# Minibinder edits against low molecular weight phosphotyrosine protein phosphatase

The target is low molecular weight phosphotyrosine protein phosphatase from jawed vertebrates.

Target sequence: MTEAGSKSVLFVCIGNICRSPIAEAVFRKLVTDENVSDNWAIDSSAVSDWNVGRPPDPRAVSCLRNHGISTAHTARQIIREDFATFDYILCMYESNLRDLNRKSNQVKNCIVKIELLGSYDP

Starting binder: QERVEAARRAKSLDGIVFVFHYGYRNEADEIVRAGSPNAEEELERAGRRMLRDFRRLVASRGASDAEKAEVIRQNEKLAELTLAIYKDMVRMQQ

Predicted structure:
């Protein structure tokens, strides 16, 4: 028996119009092609409020569309509820990680996993 | 179940996939922005390097062979799609 929405991931970058929307769209394509989309909740968001309400970079949208991937994402800032909702929150920079960890500590019953890009050590 | 342990979960198999997926995407973005005439070759080389390093990291984990094989297959698919998208982005700049 498969539980719907059993895993969740939030891709975070500064502005949420380029890096994180592409990562979100590509991962959503994978889970859809693997027929496991019911097992995943996938989204992206920004640390800053700079671009809230804006669509992704037009070049990225075009390239995604050429590969059969459409996106209706509009930039949004990460909110407190995200720390209670997502199993994984992925960010790019150490300064973003510290800010996200501080916000996570402000939310009771937070179960989020926050990952710093670059922690990989080849 | 500790709420502040989110960073330690980075080492799970799912977390490793996400770190490499997001990492390759970010390296690919930098290659495209640099505008090198060899950008497509650089994208391919970066993808091969990251997949090789990813396989070594997964091999070091205590998960079952079946779980490891599935995670590797998933990451290969993510990398292939990322590569294809970023090659298109390179070609759009020409």
């Amino acid at each position: 028996m498969t539980e719907a929405g059993s895993k969740s991931v939030l891709f975070v970058c500064i502005g949420n119009i380029c890096r994180s929307p592409i990562a979100e769209a590509v991962f959503r394509k994978l889970v859809t092609d693997e027929n496991v989309s019911d097992n995943w909740a996938i989204d992206s968001s920004a640390v800053s409020d700079w671009n809230v309400g804006r669509p992704p970079d037009p070049r990225a949208v075009s390239c995604l569309r050429n590969h059969g991937i459409s996106t209706a994402h509009t930039a949004r800032q990460i909110i407190r509820e995200d720390f209670a909702t997502f199993d994984y929150i992925l960010c790019m920079y150490e300064s973003n990680l510290r800010d996200l960890n501080r916000k996570s500590n402000q939310v009771k019953n937070c179960i989020v996993k926050i990952e710093l890009l670059g922690s990989y050590d080849p | 179940q500790e709420r502040v342990e989110a960073a330690r979960r980075a080492k799970s198999l799912d977390g490793i996939v996400f770190v490499f997926h997001y990492g390759y995407r970010n390296e690919a973005d930098e290659i495209v922005r640099a505008g090198s005439p060899n950008a497509e070759e650089e994208l391919e080389r970066a993808g091969r390097r990251m997949l090789r390093d990813f396989r070594r990291l997964v091999a070091s984990r205590g998960a079952s062979d079946a779980e490891k094989a599935e995670v590797i297959r998933q990451n290969e698919k993510l990398a292939e799609l990322t590569l294809a998208i970023y090659k298109d982005m390179v070609r759009m700049q020409q």

All structures and effects on binding come from computed predictions, not measurements.

## 1. Asp88 to Glu

Q: Binder Asp88 touches target Cys63 and hydrogen-bonds to target His67. Would skipping the edit to Glu mean missing a better binder?

A: No, predicted binding falls sharply, and the starting design remains the running best. The mutant has no reliable placement; perhaps the longer side chain spoils the hydrogen-bond geometry.

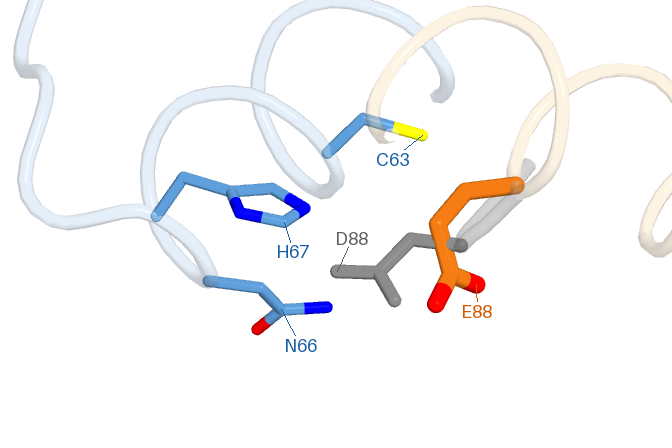
Asp88 (old side chain, gray) to Glu (new, orange), with target Cys63, Asn66 and His67 (blue). Only one of the repeated predictions is pictured each time, with dashes for its possible hydrogen bonds; the text goes by what most predictions agree on, which may be fewer bonds.

## 2. Ala7 to Met, Lys11 to Asp

Q: Neither binder residue has a steady target contact. Do these edits leave the target bound more firmly?

A: No, far less firmly in the prediction. No dependable pose emerges, so contacts cannot show which edit is responsible.

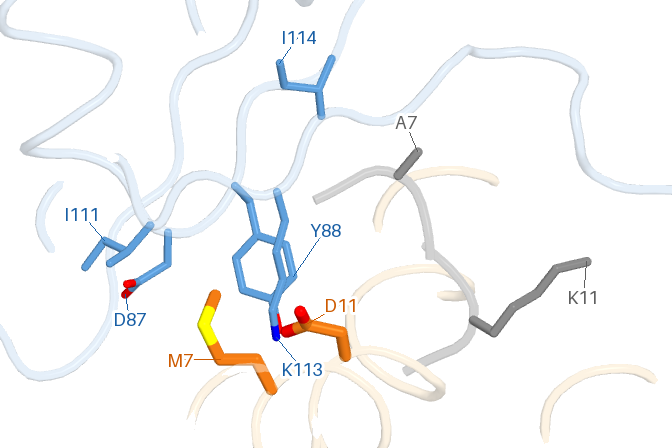
Ala7 to Met and Lys11 to Asp, overlaid on the earlier pose near target Tyr88 and Lys113.

## 3. Arg9 to Lys, Lys11 to Gln

Q: Binder Arg9 grazes target Glu115, while Lys11, in a binder loop, has no steady partner. Do these edits strengthen, weaken or preserve binding?

A: They weaken it greatly, by this estimate. Neither new residue engages the target, the binder shifts, and its Asp14 leaves target Tyr88, suggesting an indirect effect.

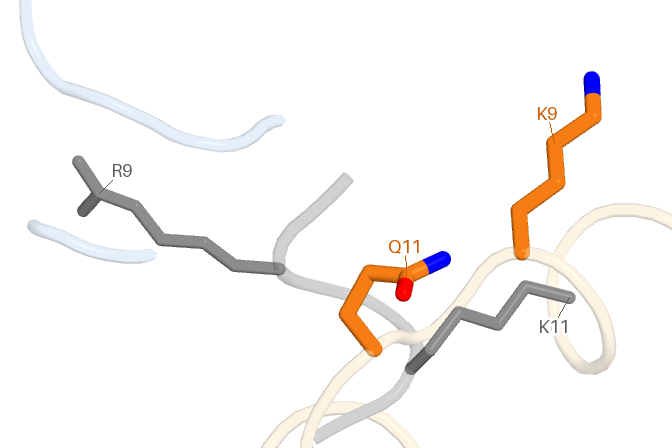
Arg9 to Lys and Lys11 to Gln, with no target residue close enough to draw.

## 4. Ala10 to Lys, Tyr22 to Asp

Q: Binder Ala10 has no steady contact, but Tyr22, in helix 2, lies against target Phe11, Ala23, Leu90, Met92 and Leu117 and hydrogen-bonds to the target's Val12 backbone. If I introduce both edits, does binding go down?

A: Yes, it is predicted to drop. In a shifted pose, Asp22 only brushes target Cys91 and Met92, and Lys10 approaches target Lys7. Lost hydrophobic packing and charge repulsion may both contribute.

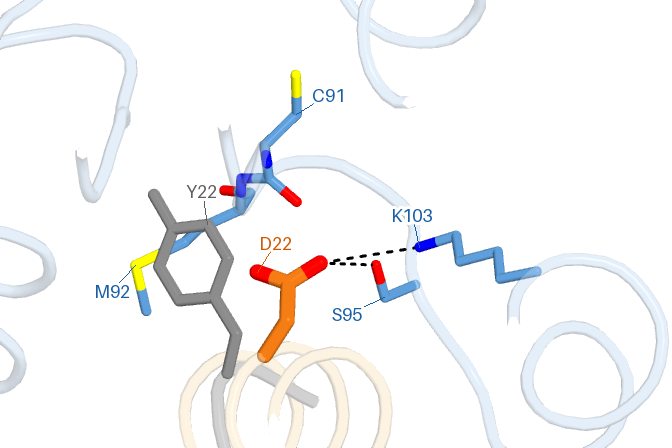
Tyr22 to Asp, with target Cys91 and Met92.

## 5. Arg9 to Gln

Q: Suppose only binder Arg9, which skims target Glu115, becomes Gln. Which way would binding move?

A: Downward, the prediction says. Gln9 has no steady partner, and the binder shifts its Val19 onto target Leu117. Losing so faint a contact does not clearly explain the decline.

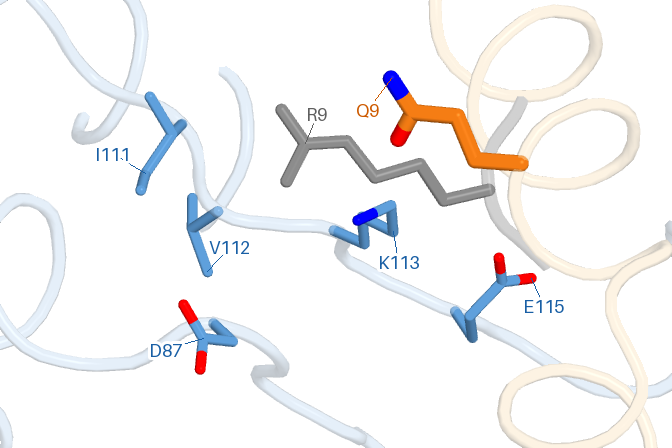
Arg9 to Gln, with target Lys113 and Glu115.

## 6. Phe18 to Leu, Val32 to Arg

Q: In binder helix 2, Phe18 rests against target Val9, Phe27, Trp40, Tyr88 and Leu90, while Val32 has no steady contact. Would skipping this pair mean missing a better binder?

A: Yes, predicted binding improves greatly, and both edits enter the running best. Leu18 keeps those partners except Leu90, and the shifted binder's Tyr22 gains packing against target Val12. A smaller hydrophobic side chain may seat the helix better, although Arg32, despite lacking a partner, could contribute.

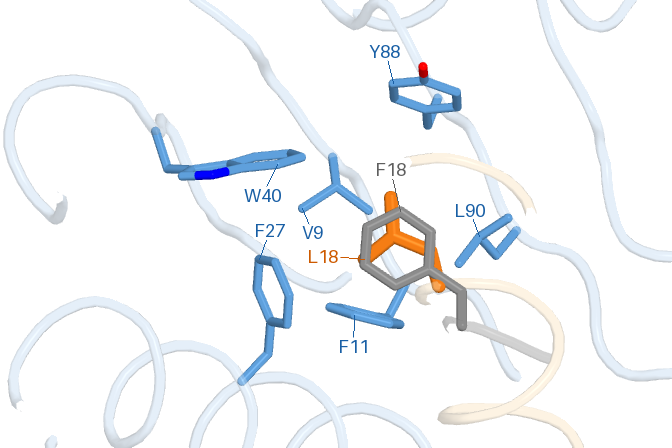
Phe18 to Leu, with target Val9, Phe27, Trp40 and Tyr88.

## 7. Arg9 to Leu, Gln74 to Trp

Q: Binder Arg9 now forms a salt bridge with target Glu115, and Gln74, in helix 4, touches target Leu30. Does this mutant hold the target more firmly?

A: No, about as firmly in the model, so neither edit is kept. Trp74 spreads across target Phe27, Leu30, Val31, Glu34 and Val36, while Leu9 loses the bridge. The effects may cancel, or both may be small.

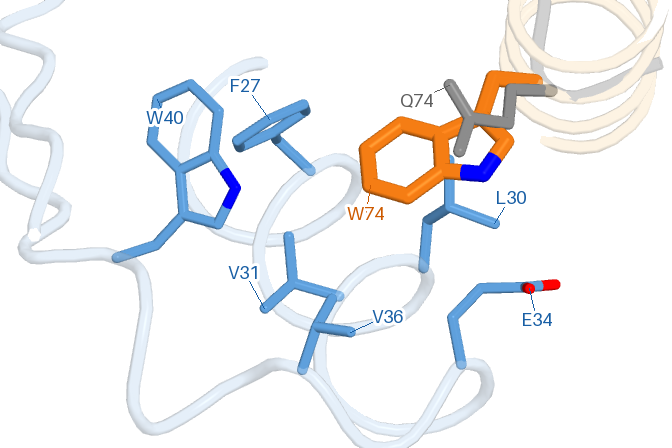
Gln74 to Trp, with target Phe27, Leu30 and Glu34.

## 8. Arg61 to Phe, Lys77 to Tyr

Q: Binder Arg61, in a loop, has no steady partner, and Lys77 leans on target Leu30. What is your best estimate for these edits?

A: Predicted binding is preserved, and neither is kept. Phe61 finds no partner, while Tyr77 retains Leu30 and hydrogen-bonds to target Asp33. That bond may merely replace one with water.

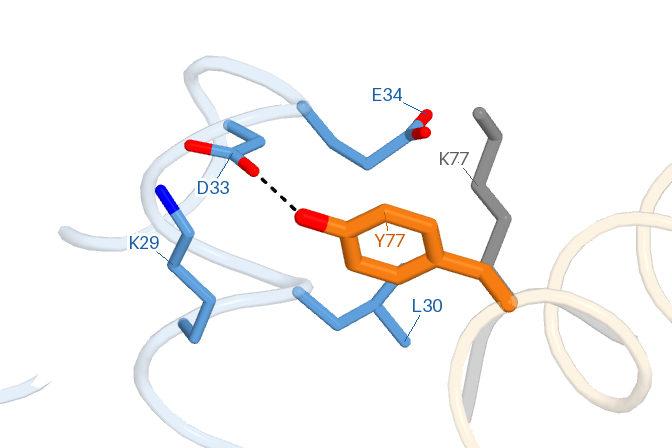
Lys77 to Tyr, with target Leu30 and Asp33.

## 9. Arg8 to Leu, Glu27 to Leu

Q: Both residues sit in binder helices without steady target contacts. If I make them Leu, does binding go down?

A: Yes, steeply in the prediction. Neither Leu engages the target, but the binder moves, losing packing between its Tyr22 and target Val12 and Ser20. The original charges may help maintain the binder's shape.

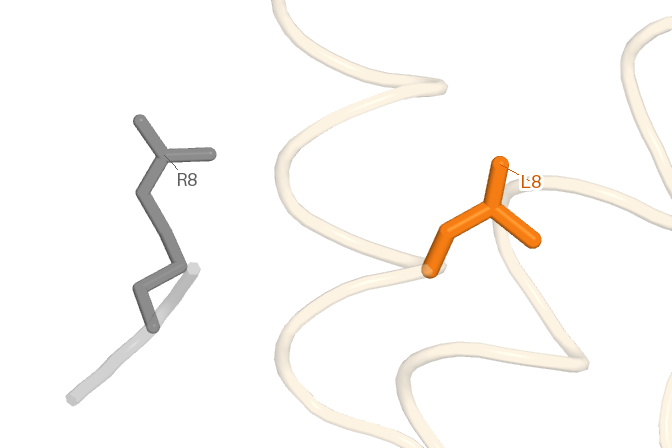
Arg8 to Leu, with no target residue within drawing range.

## 10. Gly15 to Leu, Tyr22 to Met

Q: Binder Gly15 grazes target Tyr88, and Tyr22 nestles among target Phe11, Val12, Ser20, Ala23, Leu90 and Cys91. If the running best acquires both edits, where does binding go?

A: Far downward, by prediction. Leu15 meets Tyr88, and Met22 touches target Phe11, Leu90, Met92 and Leu117, but binder positions 22 and 25 lose their hydrogen bonds to the target backbone. Losing the ring or adding bulk at 15 could unseat the helix.

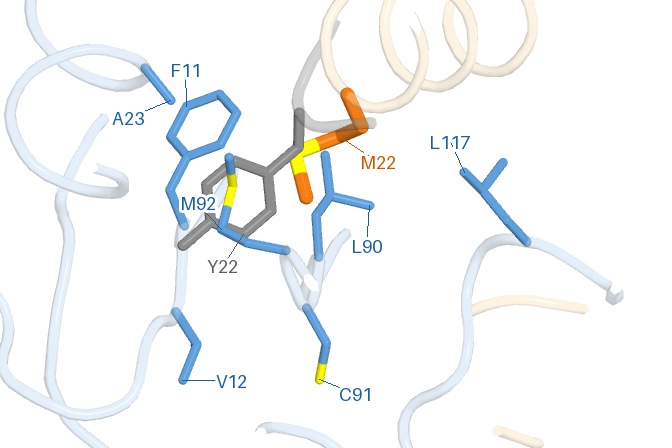
Tyr22 to Met, with target Phe11, Val12 and Leu90.

## 11. His21 to Ser

Q: Binder His21 contacts target Phe11, Ala23, Val26 and Phe27, hydrogen-bonding to the Ala23 backbone. Would dropping this mutant cost me a better binder?

A: No, predicted binding is about the same, so it is set aside. Ser21 has no steady contact, while the shifted binder's Met50 reaches target Leu97. His21 appears dispensable despite its many neighbors.

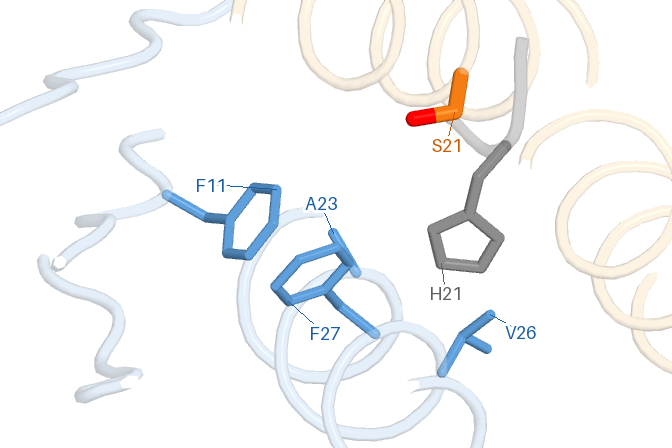
His21 to Ser, with target Phe11, Ala23, Val26 and Phe27.

## 12. Val19 to Ile

Q: Binder Val19 lightly touches target Leu90 and Glu115. Does Ile give a firmer hold?

A: No, the modelled hold is similar, and Val stays. Ile19 meets target Ile114, and binder Leu18 reaches target Phe11. The extra methyl group seems simply to be tolerated.

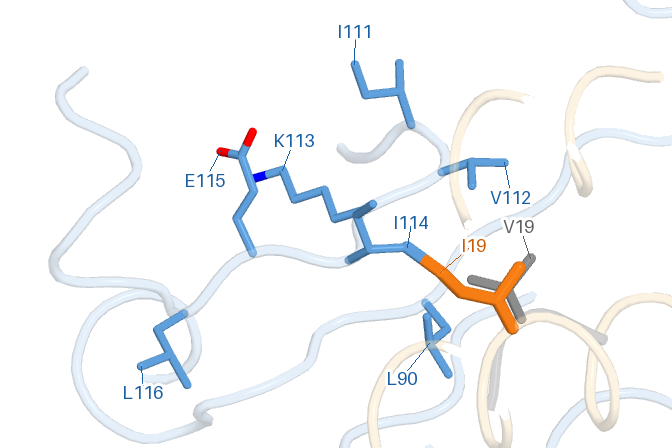
Val19 to Ile, with target Leu90, Ile114 and Glu115.

## 13. Arg61 to Met

Q: Binder Arg61 has no lasting target contact. Does Met strengthen, weaken or preserve binding?

A: It preserves predicted binding and is not kept. Met61 also lacks a partner, so this loop position probably contributes little.

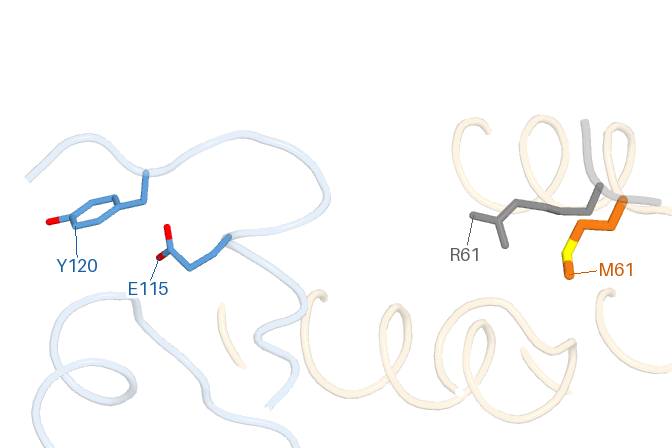
Arg61 to Met, with target Glu115 and Tyr120.

## 14. Ser60 to Gln, Met92 to Gln

Q: Binder Ser60 has no steady contact, and binder Met92 rests on target Arg59. If both become Gln, does binding fall?

A: No, it holds steady in the model, and neither edit is kept. Gln60 has no partner, and Gln92 skims target Arg59, Ser62, Cys63 and Asn66. This end of helix 4 seems permissive.

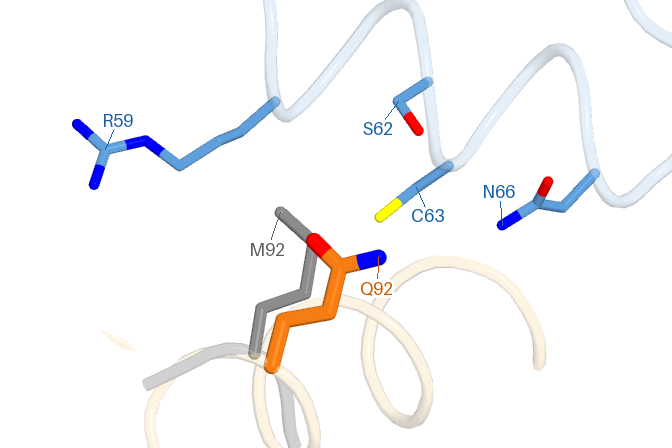
Met92 to Gln, with target Arg59, Ser62, Cys63 and Asn66.

## 15. Arg33 to Pro

Q: Binder Arg33, in helix 2, lies near the like-charged target Arg19. Which way would Pro move binding?

A: Sharply downward, by prediction. Pro33 makes no steady contact, and binder Leu18 loses target Val9, Phe27 and Trp40 as the pose shifts. Proline lacks a backbone NH and probably distorts the helix, outweighing any relief from repulsion.

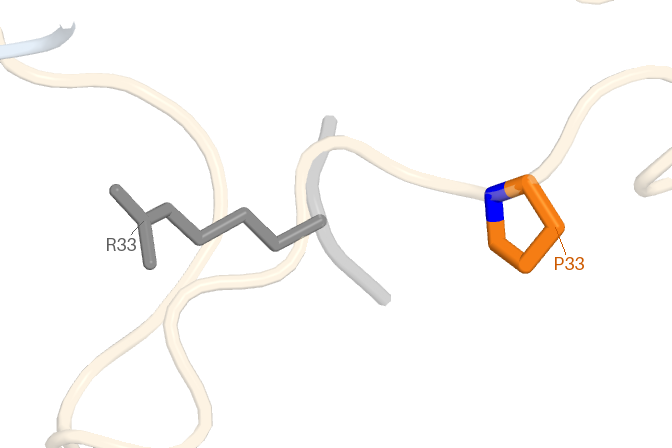
Arg33 to Pro, with no target residue near enough to show.

## 16. Arg3 to Tyr

Q: Binder Arg3, in helix 1, has no steady target contact. Would leaving out this edit mean missing a better binder?

A: Yes, predicted binding improves, and Tyr3 joins the running best. It just brushes target Leu117. A little hydrophobic contact may help, though it hardly explains the whole gain.

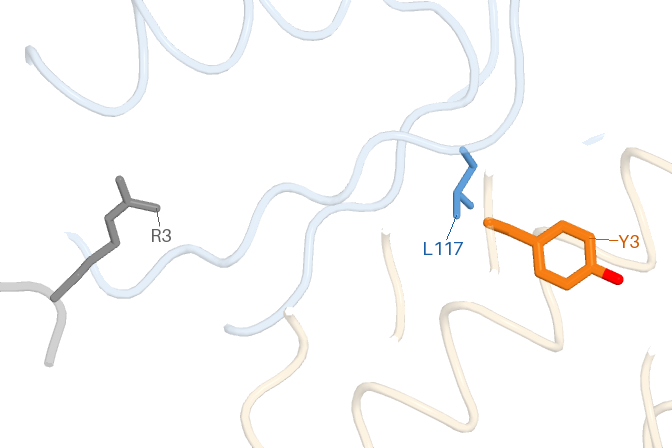
Arg3 to Tyr, with target Leu117.

## 17. Glu2 to Val, Asp88 to Lys

Q: Binder Glu2 touches target Gly118 and hydrogen-bonds to the target's Ser119 backbone, while Asp88 engages target Cys63 and His67. Does this mutant bind more firmly?

A: No, it is predicted to bind far less firmly. The binder docks differently, with Val2 unpartnered and Lys88 against target Leu90 and Leu117, salt-bridged to target Glu115. Either lost hydrogen bond may have steadied the previous pose.

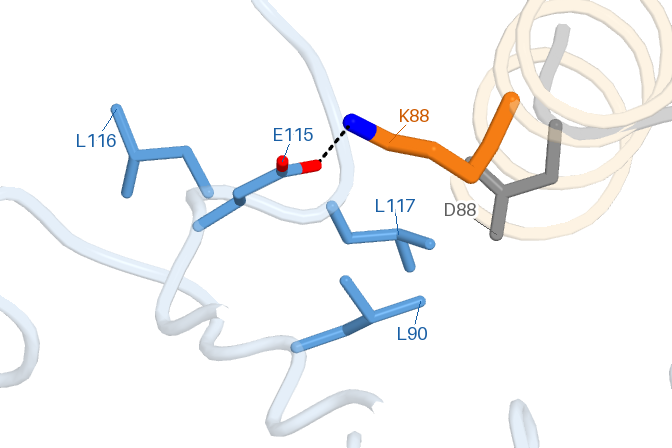
Asp88 to Lys, with target Leu90, Glu115 and Leu117.

## 18. Ala10 to Tyr, Met89 to Leu

Q: Binder Ala10 grazes target Glu115, and Met89 lies against target Cys63. What effect would you estimate for this pair?

A: Computed binding is preserved, and neither edit is kept. Tyr10 meets target Tyr88 and Lys113 and hydrogen-bonds to Glu115, while Leu89 adds target Arg59. Binder Val19 loses Glu115, possibly offsetting these gains.

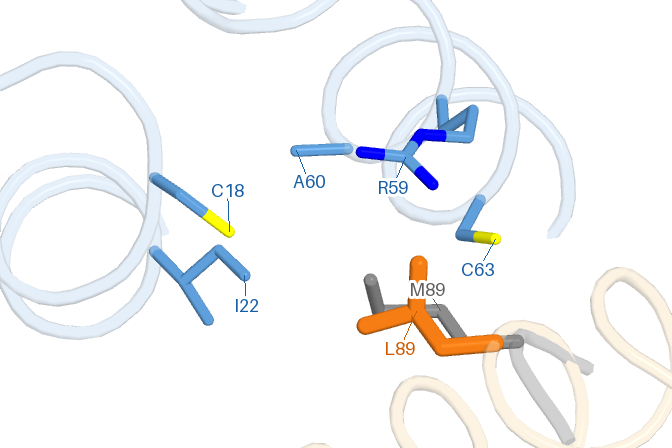
Met89 to Leu, with target Arg59 and Cys63.

## 19. His21 to Tyr, Tyr22 to Trp

Q: Binder His21 and Tyr22 both touch target Phe11 and hydrogen-bond to the target backbone at Ala23 and Val12, respectively. If I enlarge both, does binding go down?

A: No, predicted binding stays level, and the running best stands. Tyr21 keeps the histidine's contacts, while Trp22 covers much the same patch and bonds to the target's Cys91 backbone instead. Another hydrogen-bonding aromatic apparently serves here.

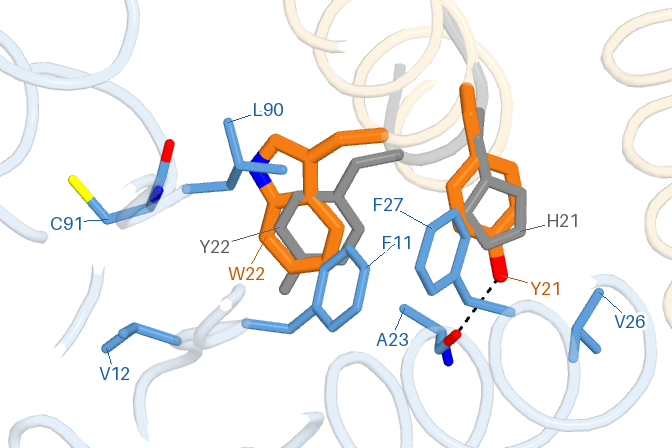
His21 to Tyr and Tyr22 to Trp, with target Phe11, Ala23 and Cys91.

## What the predictions favor

The overall best carries Arg3 to Tyr, Phe18 to Leu and Val32 to Arg, and is predicted to bind far better than the start.

Final binder: QEYVEAARRAKSLDGIVLVFHYGYRNEADEIRRAGSPNAEEELERAGRRMLRDFRRLVASRGASDAEKAEVIRQNEKLAELTLAIYKDMVRMQQ

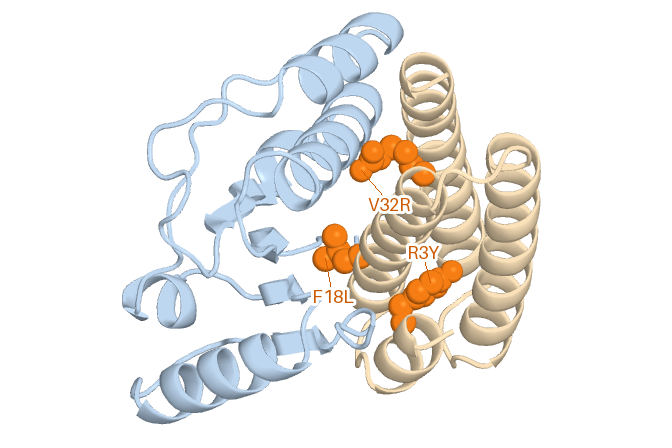
The final complex, with the target pale blue, the binder pale orange and the changed side chains as orange spheres.

Binder helices 2 and 4 carry most of the modelled interface. In helix 2, the predictions favor Leu18 against target Val9, Phe27, Trp40 and Tyr88, and an aromatic at 22 that covers target Phe11 and Leu90 while donating a hydrogen bond to the target backbone. Both preferences rest on paired edits. In helix 4, they favor the short Asp88 beside target His67. Binder Leu78 and Leu81, never varied, supply hydrophobic packing around target Val26. At the edge, binder Tyr3 is preferred over Arg.

The predictions argue against Pro33, longer charged side chains at binder position 88 and, less certainly, nonaromatic residues at 22. They also suggest caution with binder Arg8, Arg9, Lys11 and Glu27, since mutants altering them can fare poorly despite little direct contact with the target.